Fitting a minibinder to a ferredoxin, one variant at a time

A tyrosine stands out from a short helix on this ferredoxin from Epsilonproteobacteria, with a phenylalanine one turn away. Beside that aromatic patch run cysteine-rich loops, and together they formed the site for a 64-residue helical minibinder. All the structures and binding effects described here were predicted by computer, and none was measured.

The target: MYRKINKGELMANKFIFADPKKCIGCLNCELACAAKHMNISFEEAYDLALNGEVELIHRNTVIEMNGLTAPMQCMQCEDAPCVEACPIDIIRYENNYVKIYESDCIGCRSCAMVCPFGAITMAKSNSTNVTGLVAIKCDLCGGEEGKQACVNICPTDAIELIDYNEYKRRKQENAFERLHQDA

The starting binder: GLPEERRRRLREYVERVVRALGREELFEEAFERLSRDEILARAFEFAVERSPDPRVREAIARLL

A model of the two together, with the target as the first chain:
Amino acid sequence: MYRKINKGELMANKFIFADPKKCIGCLNCELACAAKHMNISFEEAYDLALNGEVELIHRNTVIEMNGLTAPMQCMQCEDAPCVEACPIDIIRYENNYVKIYESDCIGCRSCAMVCPFGAITMAKSNSTNVTGLVAIKCDLCGGEEGKQACVNICPTDAIELIDYNEYKRRKQENAFERLHQDA
Amino acid sequence: GLPEERRRRLREYVERVVRALGREELFEEAFERLSRDEILARAFEFAVERSPDPRVREAIARLL
């Protein structure tokens, strides 16, 4: 697999990082994600959630396990199994994330079956394809910094857009601190 | 901002949530950000009642 690298900027993929130490389990990030992708306001999405008659489809999921709670969503893999699995090549690396060209999707489920994070949902398609399904996942709300609904709504800054170089740097710093905390 | 009664209710919700999680240091930032918009505060209150985290749900259940 090959990607173009802008040598002046080192263009690692971006993804949504969620810190379970800061998450308070409030689910506002799910509601904001649904609102963004339905092109409605957060208030309209809240009203729909209260009504309960319309399914709100969000591309992230808050999970609790063993006392750890945080949203989970597509990791925008730099070596993405979903890209390899798509038989018609409509899942592509673009602008430092993985994009599904939803309008061209045939709903075969191959990408959802291979995602190691379970981050791809087969949703009802408005197109006339044979399956009536479309693959959806976190798309970084288009990828421009400052536009991520889940990041913007979080009351504790538990959710942020970072790249894999920054993620690696943070892991190295944390490991360094643990190795030397008793020195 | 919020009317005083709504602000008081939100404060109670946020206090119980952060205490249940052992994250009291998060209170001030969370409360200030959630108090900027009544819809945001109401959505928070609605959502934490249904949180996947049982510690959060139990802390809020005592208010209901």
């Amino acid at each position: 697999m090959y990607r173009k690298i802008n040598k002046g900027e080192l263009m690692a993929n971006k993804f949504i990082f969620a810190d379970p130490k800061k998450c308070i389990g409030c689910l506002n990030c799910e509601l904001a994600c649904a609102a963004k992708h339905m092109n409605i306001s957060f208030e309209e999405a809240y009203d729909l959630a209260l009504n309960g008659e319309v399914e709100l489809i969000h591309r992230n999921t808050v999970i609790e396990m063993n006392g750890l709670t945080a949203p989970m969503q597509c990791m925008q893999c730099e070596d993405a199994p979903c890209v390899e699995a798509c038989p018609i090549d409509i899942i592509r690396y673009e602008n430092n994330y993985v994009k599904i060209y939803e309008s061209d999707c045939i709903g075969c489920r191959s990408c959802a079956m291979v995602c190691p994070f379970g981050a791809i949902t087969m949703a009802k398609s408005n197109s006339t394809n044979v399956t009536g399904l479309v693959a959806i996942k976190c798309d970084l709300c288009g990828g421009e910094e400052g536009k991520q609904a889940c990041v913007n709504i979080c009351p504790t800054d538990a959710i942020e857009l970072i790249d894999y170089n920054e993620y690696k740097r943070r892991k190295q710093e944390n490991a360094f601190e643990r190795l030397h905390q008793d020195a | 901002g919020l009317p005083e009664e709504r602000r008081r209710r939100l404060r109670e919700y946020v206090e119980r949530v952060v205490r249940a999680l052992g994250r009291e240091e998060l209170f001030e930032e969370a409360f200030e950000r959630l108090s900027r918009d009544e819809i945001l505060a109401r959505a928070f209150e609605f959502a934490v009642e249904r949180s996947p985290d049982p510690r959060v749900r139990e802390a809020i259940a005592r208010l209901l």

In the starting model, the binder's third helix lay across that tyrosine, Y46, and the target's F42, then continued over I24 and C26. Its second helix met the target's P155 and D157, while the loop leading into its fourth reached V62, E64 and T69. Mutations below always refer to the binder.

The first variant was E29Q/I39V/E45M. E29 sat near the target's D157, acid beside acid, I39 rested on the target's F42, E43 and Y46, and E45 made no lasting contact. Placed in the starting design, the mutations shifted predicted binding favorably, and all were carried forward. Q29 lay against the target's T156 and hydrogen bonded to D157, V39 kept F42 and E43, and M45 stayed out of the interface. The binder's R33 lost its salt bridge to D157 and its bond to the C154 backbone. Relief of charge repulsion was one possible reason for the gain, but this variant could not separate the mutations.

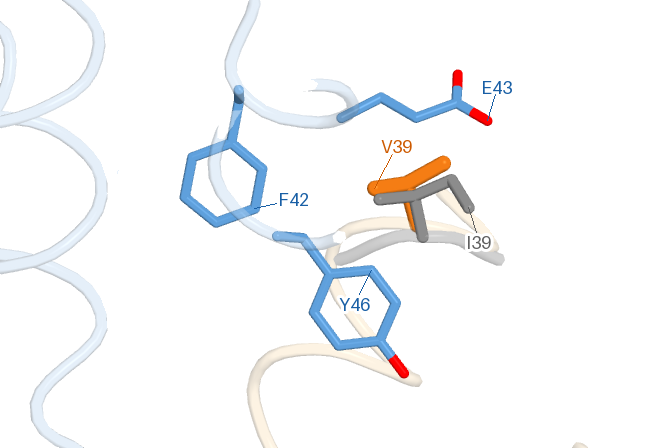
I39V beside the target's F42, E43 and Y46, with the old side chain in gray, the new one in orange and target residues in blue. These views use one predicted model apiece and draw its polar contacts as dashes; the text counts only contacts that most of the models share.

Next came L21R/Q29S/D53P. L21 leaned on the target's I24, Q29 on T156 and D157, and D53 touched E64 while hydrogen bonding to T69. Judged against the best design so far, the variant conferred greatly diminished predicted binding. The model could not place it reliably, so there were no new contacts to read. A charge beside a greasy isoleucine, a shorter reach toward D157 and a proline unable to make the aspartate's hydrogen bond were all plausible costs.

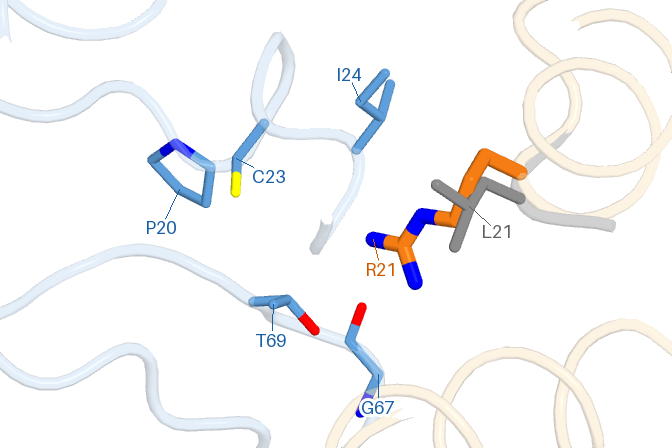
L21R laid onto the earlier design's pose, near the target's P20, C23, I24, G67 and T69.

L21I/L26A changed two leucines, the first touching the target's I24 and the second K22 and T156. The verdict was probably a much worse binder. I21 still met I24, but A26 only grazed I24 and T156. The binder's R33 regained D157, while at the far end D53, P54 and R55 lost contacts. Trimming L26 may have left a gap between the target's two loops, although the reshaped side chain at 21 could also have mattered.

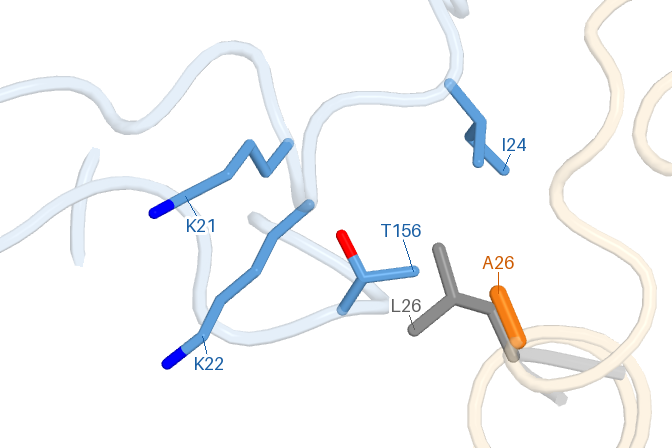
L26A among the target's K21, K22, I24 and T156.

In L40I/A47K/R55Y, the original L40 lay on the target's F42 and I153, A47 brushed C26, L27 and N28, and R55 hydrogen bonded to the G67 backbone. Given these mutations, the binder was expected to bind far more weakly. I40 kept its partners and K47 reached L27, but Y55 found no stable contact. The binder's S51 and D53 also lost their hydrogen bonds. Perhaps the long lysine pushed the helix away from the target while the tyrosine gave up an anchor.

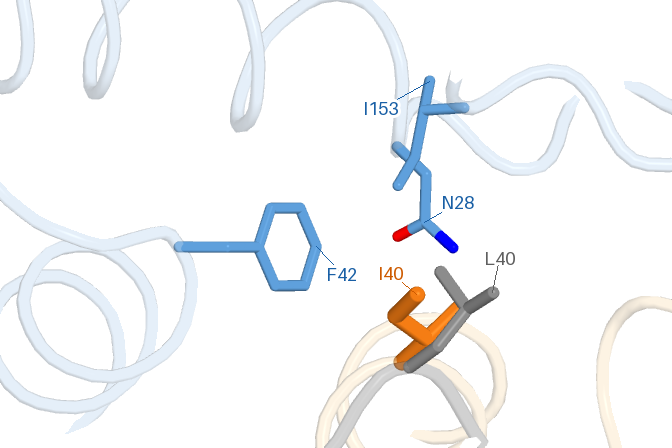
L40I next to the target's N28, F42 and I153.

R23H/L26A/R50M altered an arginine that hydrogen bonded to the target's K21 backbone, the leucine on K22 and T156, and an arginine that skimmed L27. Here the mutations sharply lowered predicted binding. No trustworthy arrangement of the complex emerged. Histidine may have been too short to replace R23, and this second failure containing L26A added suspicion about that mutation without isolating it.

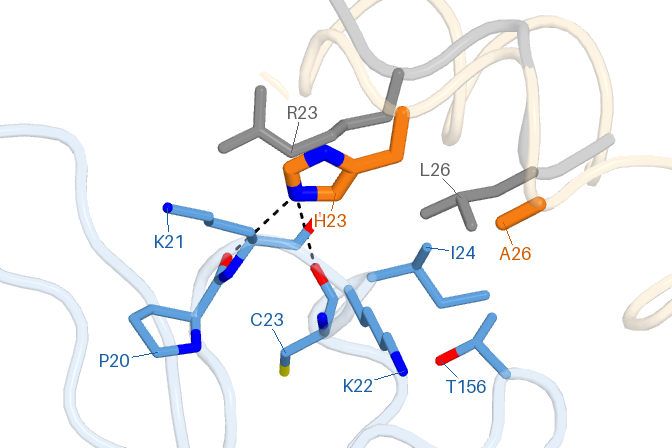
R23H and L26A with the target's P20, K21, K22, C23, I24 and T156.

L40E stood alone, replacing the leucine on the target's F42 and I153 with an acid. In the best design so far, it moved modelled binding in a favorable direction, and it was kept. E40 still packed against both residues, as glutamate's carbon stem allows, and a backbone hydrogen bond to the target's N28 appeared. The helix may have settled more snugly, though a backbone bond did not directly explain the preference for this side chain.

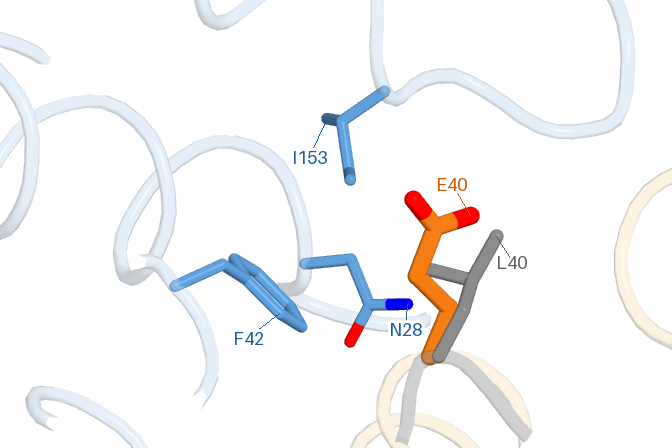
L40E beside the target's N28, F42 and I153.

E40K then reversed the charge of that glutamate, which touched the target's F42, I153 and N28. Compared with the best design so far, it gave much weaker predicted binding. K40 retained F42 and I153 but lost the bond to N28, and the binder's return of R33 to D157 did not compensate. Since leucine, glutamate and lysine all made the same packing contacts, the difference probably lay in charge or in how the helix sat against N28.

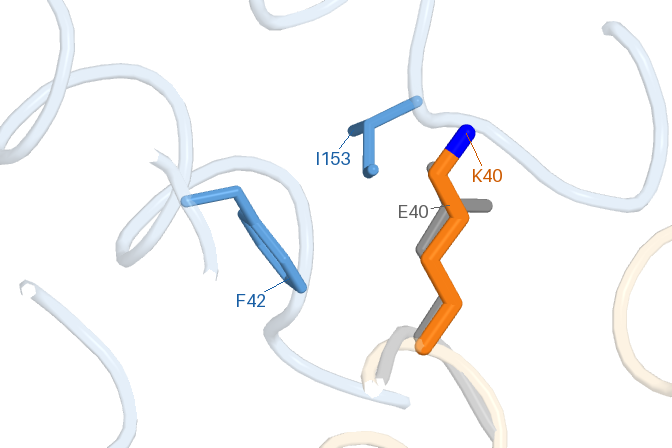
E40K against the target's F42 and I153.

Q29F/L34N/F44L touched three parts of the interface. Q29 bonded to the target's D157, L34 covered P155, and F44 lay on I24 and C26, with a backbone hydrogen bond to N28. This one was marked as probably a far poorer binder. Its position on the target was too uncertain to interpret. Losing a hydrogen bond, putting an amide on a nonpolar proline ring and shrinking a central aromatic could each have contributed.

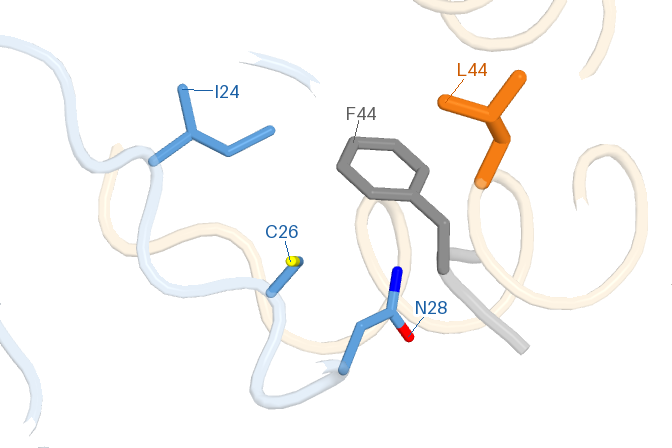
F44L near the target's I24, C26 and N28.

Q29E restored the original acid in place of the glutamine on the target's T156 and D157. With it, the binder was predicted to bind about as before, and Q29 stayed. E29 still touched T156 but again faced a like charge in D157, and the binder's L26 slipped off T156. Repulsion here therefore seemed cheap, which weakened the idea that E29Q had driven the first improvement.

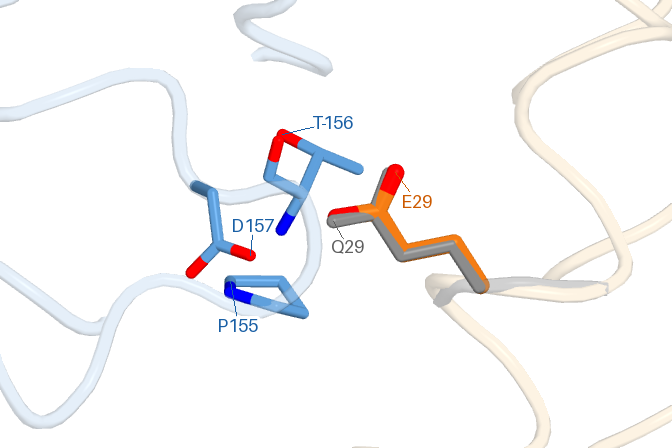
Q29E beside the target's P155, T156 and D157.

R42D swapped the charge of a binder residue resting on the target's Y46. The mutation kept predicted binding roughly steady and was not adopted. D42 also rested on Y46, suggesting that this contact depended little on the length or charge of the side chain.

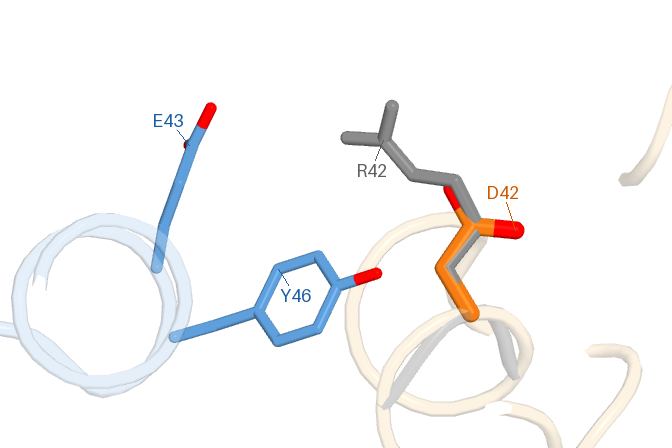
R42D near the target's E43 and Y46.

R50Y/P52V changed an arginine that only brushed the target's L27 and a proline seated on L27 and V62. Introduced into the best design so far, the pair shifted computed binding strongly for the worse. Y50 had no lasting partner, V52 merely grazed T69, and the binder's F46 lost the target's A49. The proline was the likelier cause, since its rigid ring may both have shaped the loop and filled a nonpolar spot.

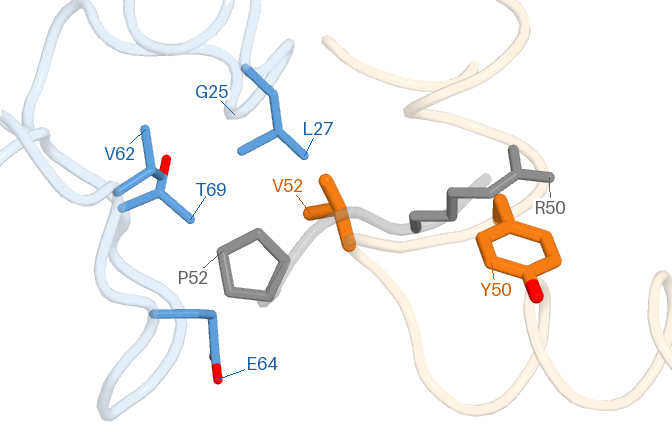
P52V and R50Y with the target's G25, L27, V62, E64 and T69.

In A30V/F46H, the old alanine lightly touched the target's I24, P155 and T156, while the binder's F46 covered the target's Y46, A49 and L50. Set against the best design so far, the variant showed diminished predicted binding. V30 packed on I24, but H46 lost A49, the binder's L26 lost K22 and T156, and S51 lost its hydrogen bond. Valine may have crowded L26, and the smaller, more polar histidine may have covered the hydrophobic patch less well.

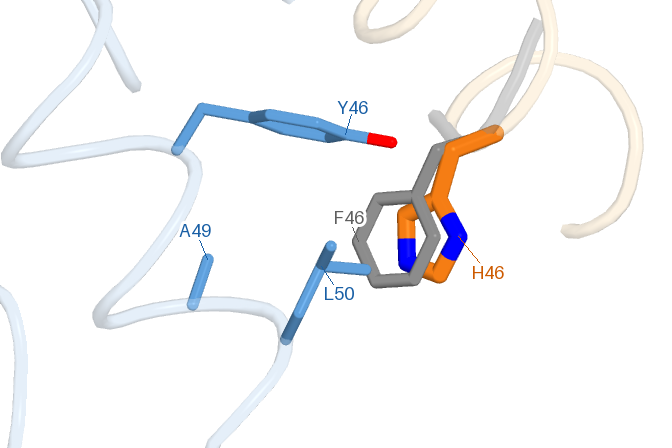
F46H against the target's Y46, A49 and L50.

F46R/S51G/R55K replaced that same phenylalanine along with S51 and R55, which hydrogen bonded to the target's backbone at G25 and G67. The forecast was a much worse binder. R46 held only L50, G51 and K55 made just glancing contacts, and the binder's D53 lost T69 and sat near the like charge of E64. Aromatic cover and backbone anchors disappeared together, so the blame could not be divided.

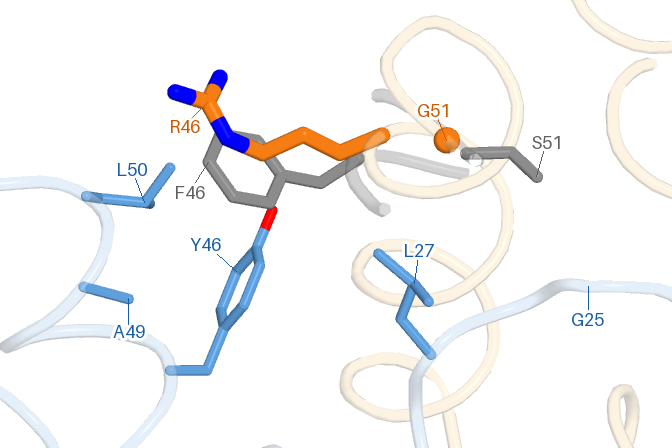
F46R and S51G with the target's G25, L27, Y46, A49 and L50.

V17I/A47G changed a valine packed on the target's I24 and an alanine just within reach of C26, L27 and N28. Given this pair, the binder was likely to bind better according to the model, and both mutations were retained. I17 only brushed I24, and G47 lightly touched G25, C26 and L27. The contacts did not explain the gain. Glycine usually destabilizes a helix, but here it might have allowed a closer approach to the target's loop.

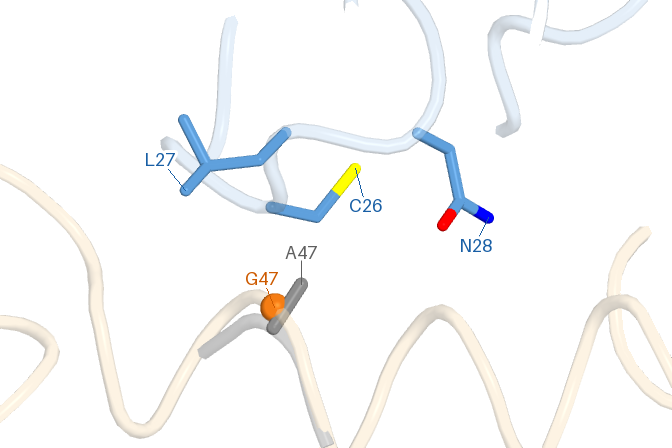
A47G beside the target's C26, L27 and N28.

R50F put an aromatic ring in place of the arginine skimming the target's L27. Here predicted binding held about level, and R50 remained. F50 also scarcely reached L27, while the binder's P52 traded L27 for I63. Position 50 seemed peripheral, which pointed further toward P52V as the trouble in R50Y/P52V.

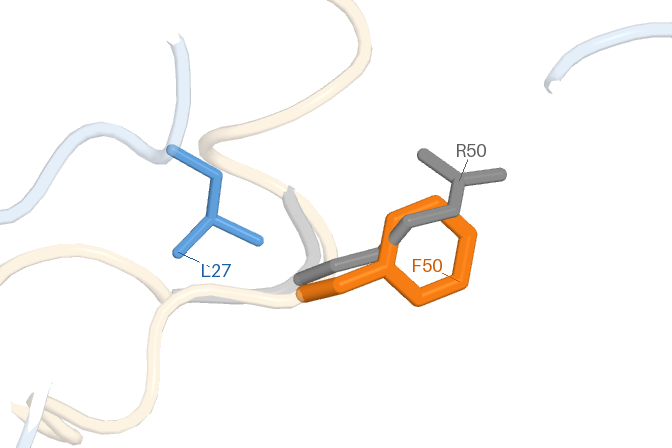
R50F near the target's L27.

The best design overall carried V17I/E29Q/I39V/L40E/E45M/A47G. Its predicted binding was far better than the starting design's, and its interface was modelled with confidence.

The final binder: GLPEERRRRLREYVERIVRALGREELFEQAFERLSRDEVEARAFMFGVERSPDPRVREAIARLL

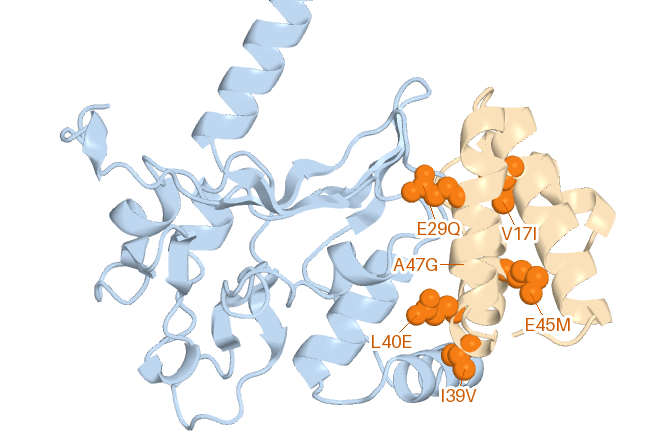
The final complex, with the target in pale blue, the binder in pale orange and side chains that differ from the start as orange spheres.

For this target, the predictions favored a hydrophobic center on the binder's third helix: V39 and A43 over the target's F42 and Y46, F44 on I24 and C26, and F46 across Y46, A49 and L50. The clearest single preference was at binder position 40, where glutamate beat leucine and lysine did badly. A tiny residue looked best at 47, though it was only changed in company.

Around that center, the predictions favored keeping the binder's L21, L26 and L34 on the target's loops and P52 on L27 and V62, with R23, S51 and R55 bonding to the target's backbone and D53 to T69. Much of that evidence came from combined mutations. Binder positions 29, 42 and 50 tolerated the single changes tried, and a salt bridge from R33 to D157 appeared dispensable. The changes to avoid were those that shrank the hydrophobic contacts, made them polar or stripped the loop anchors.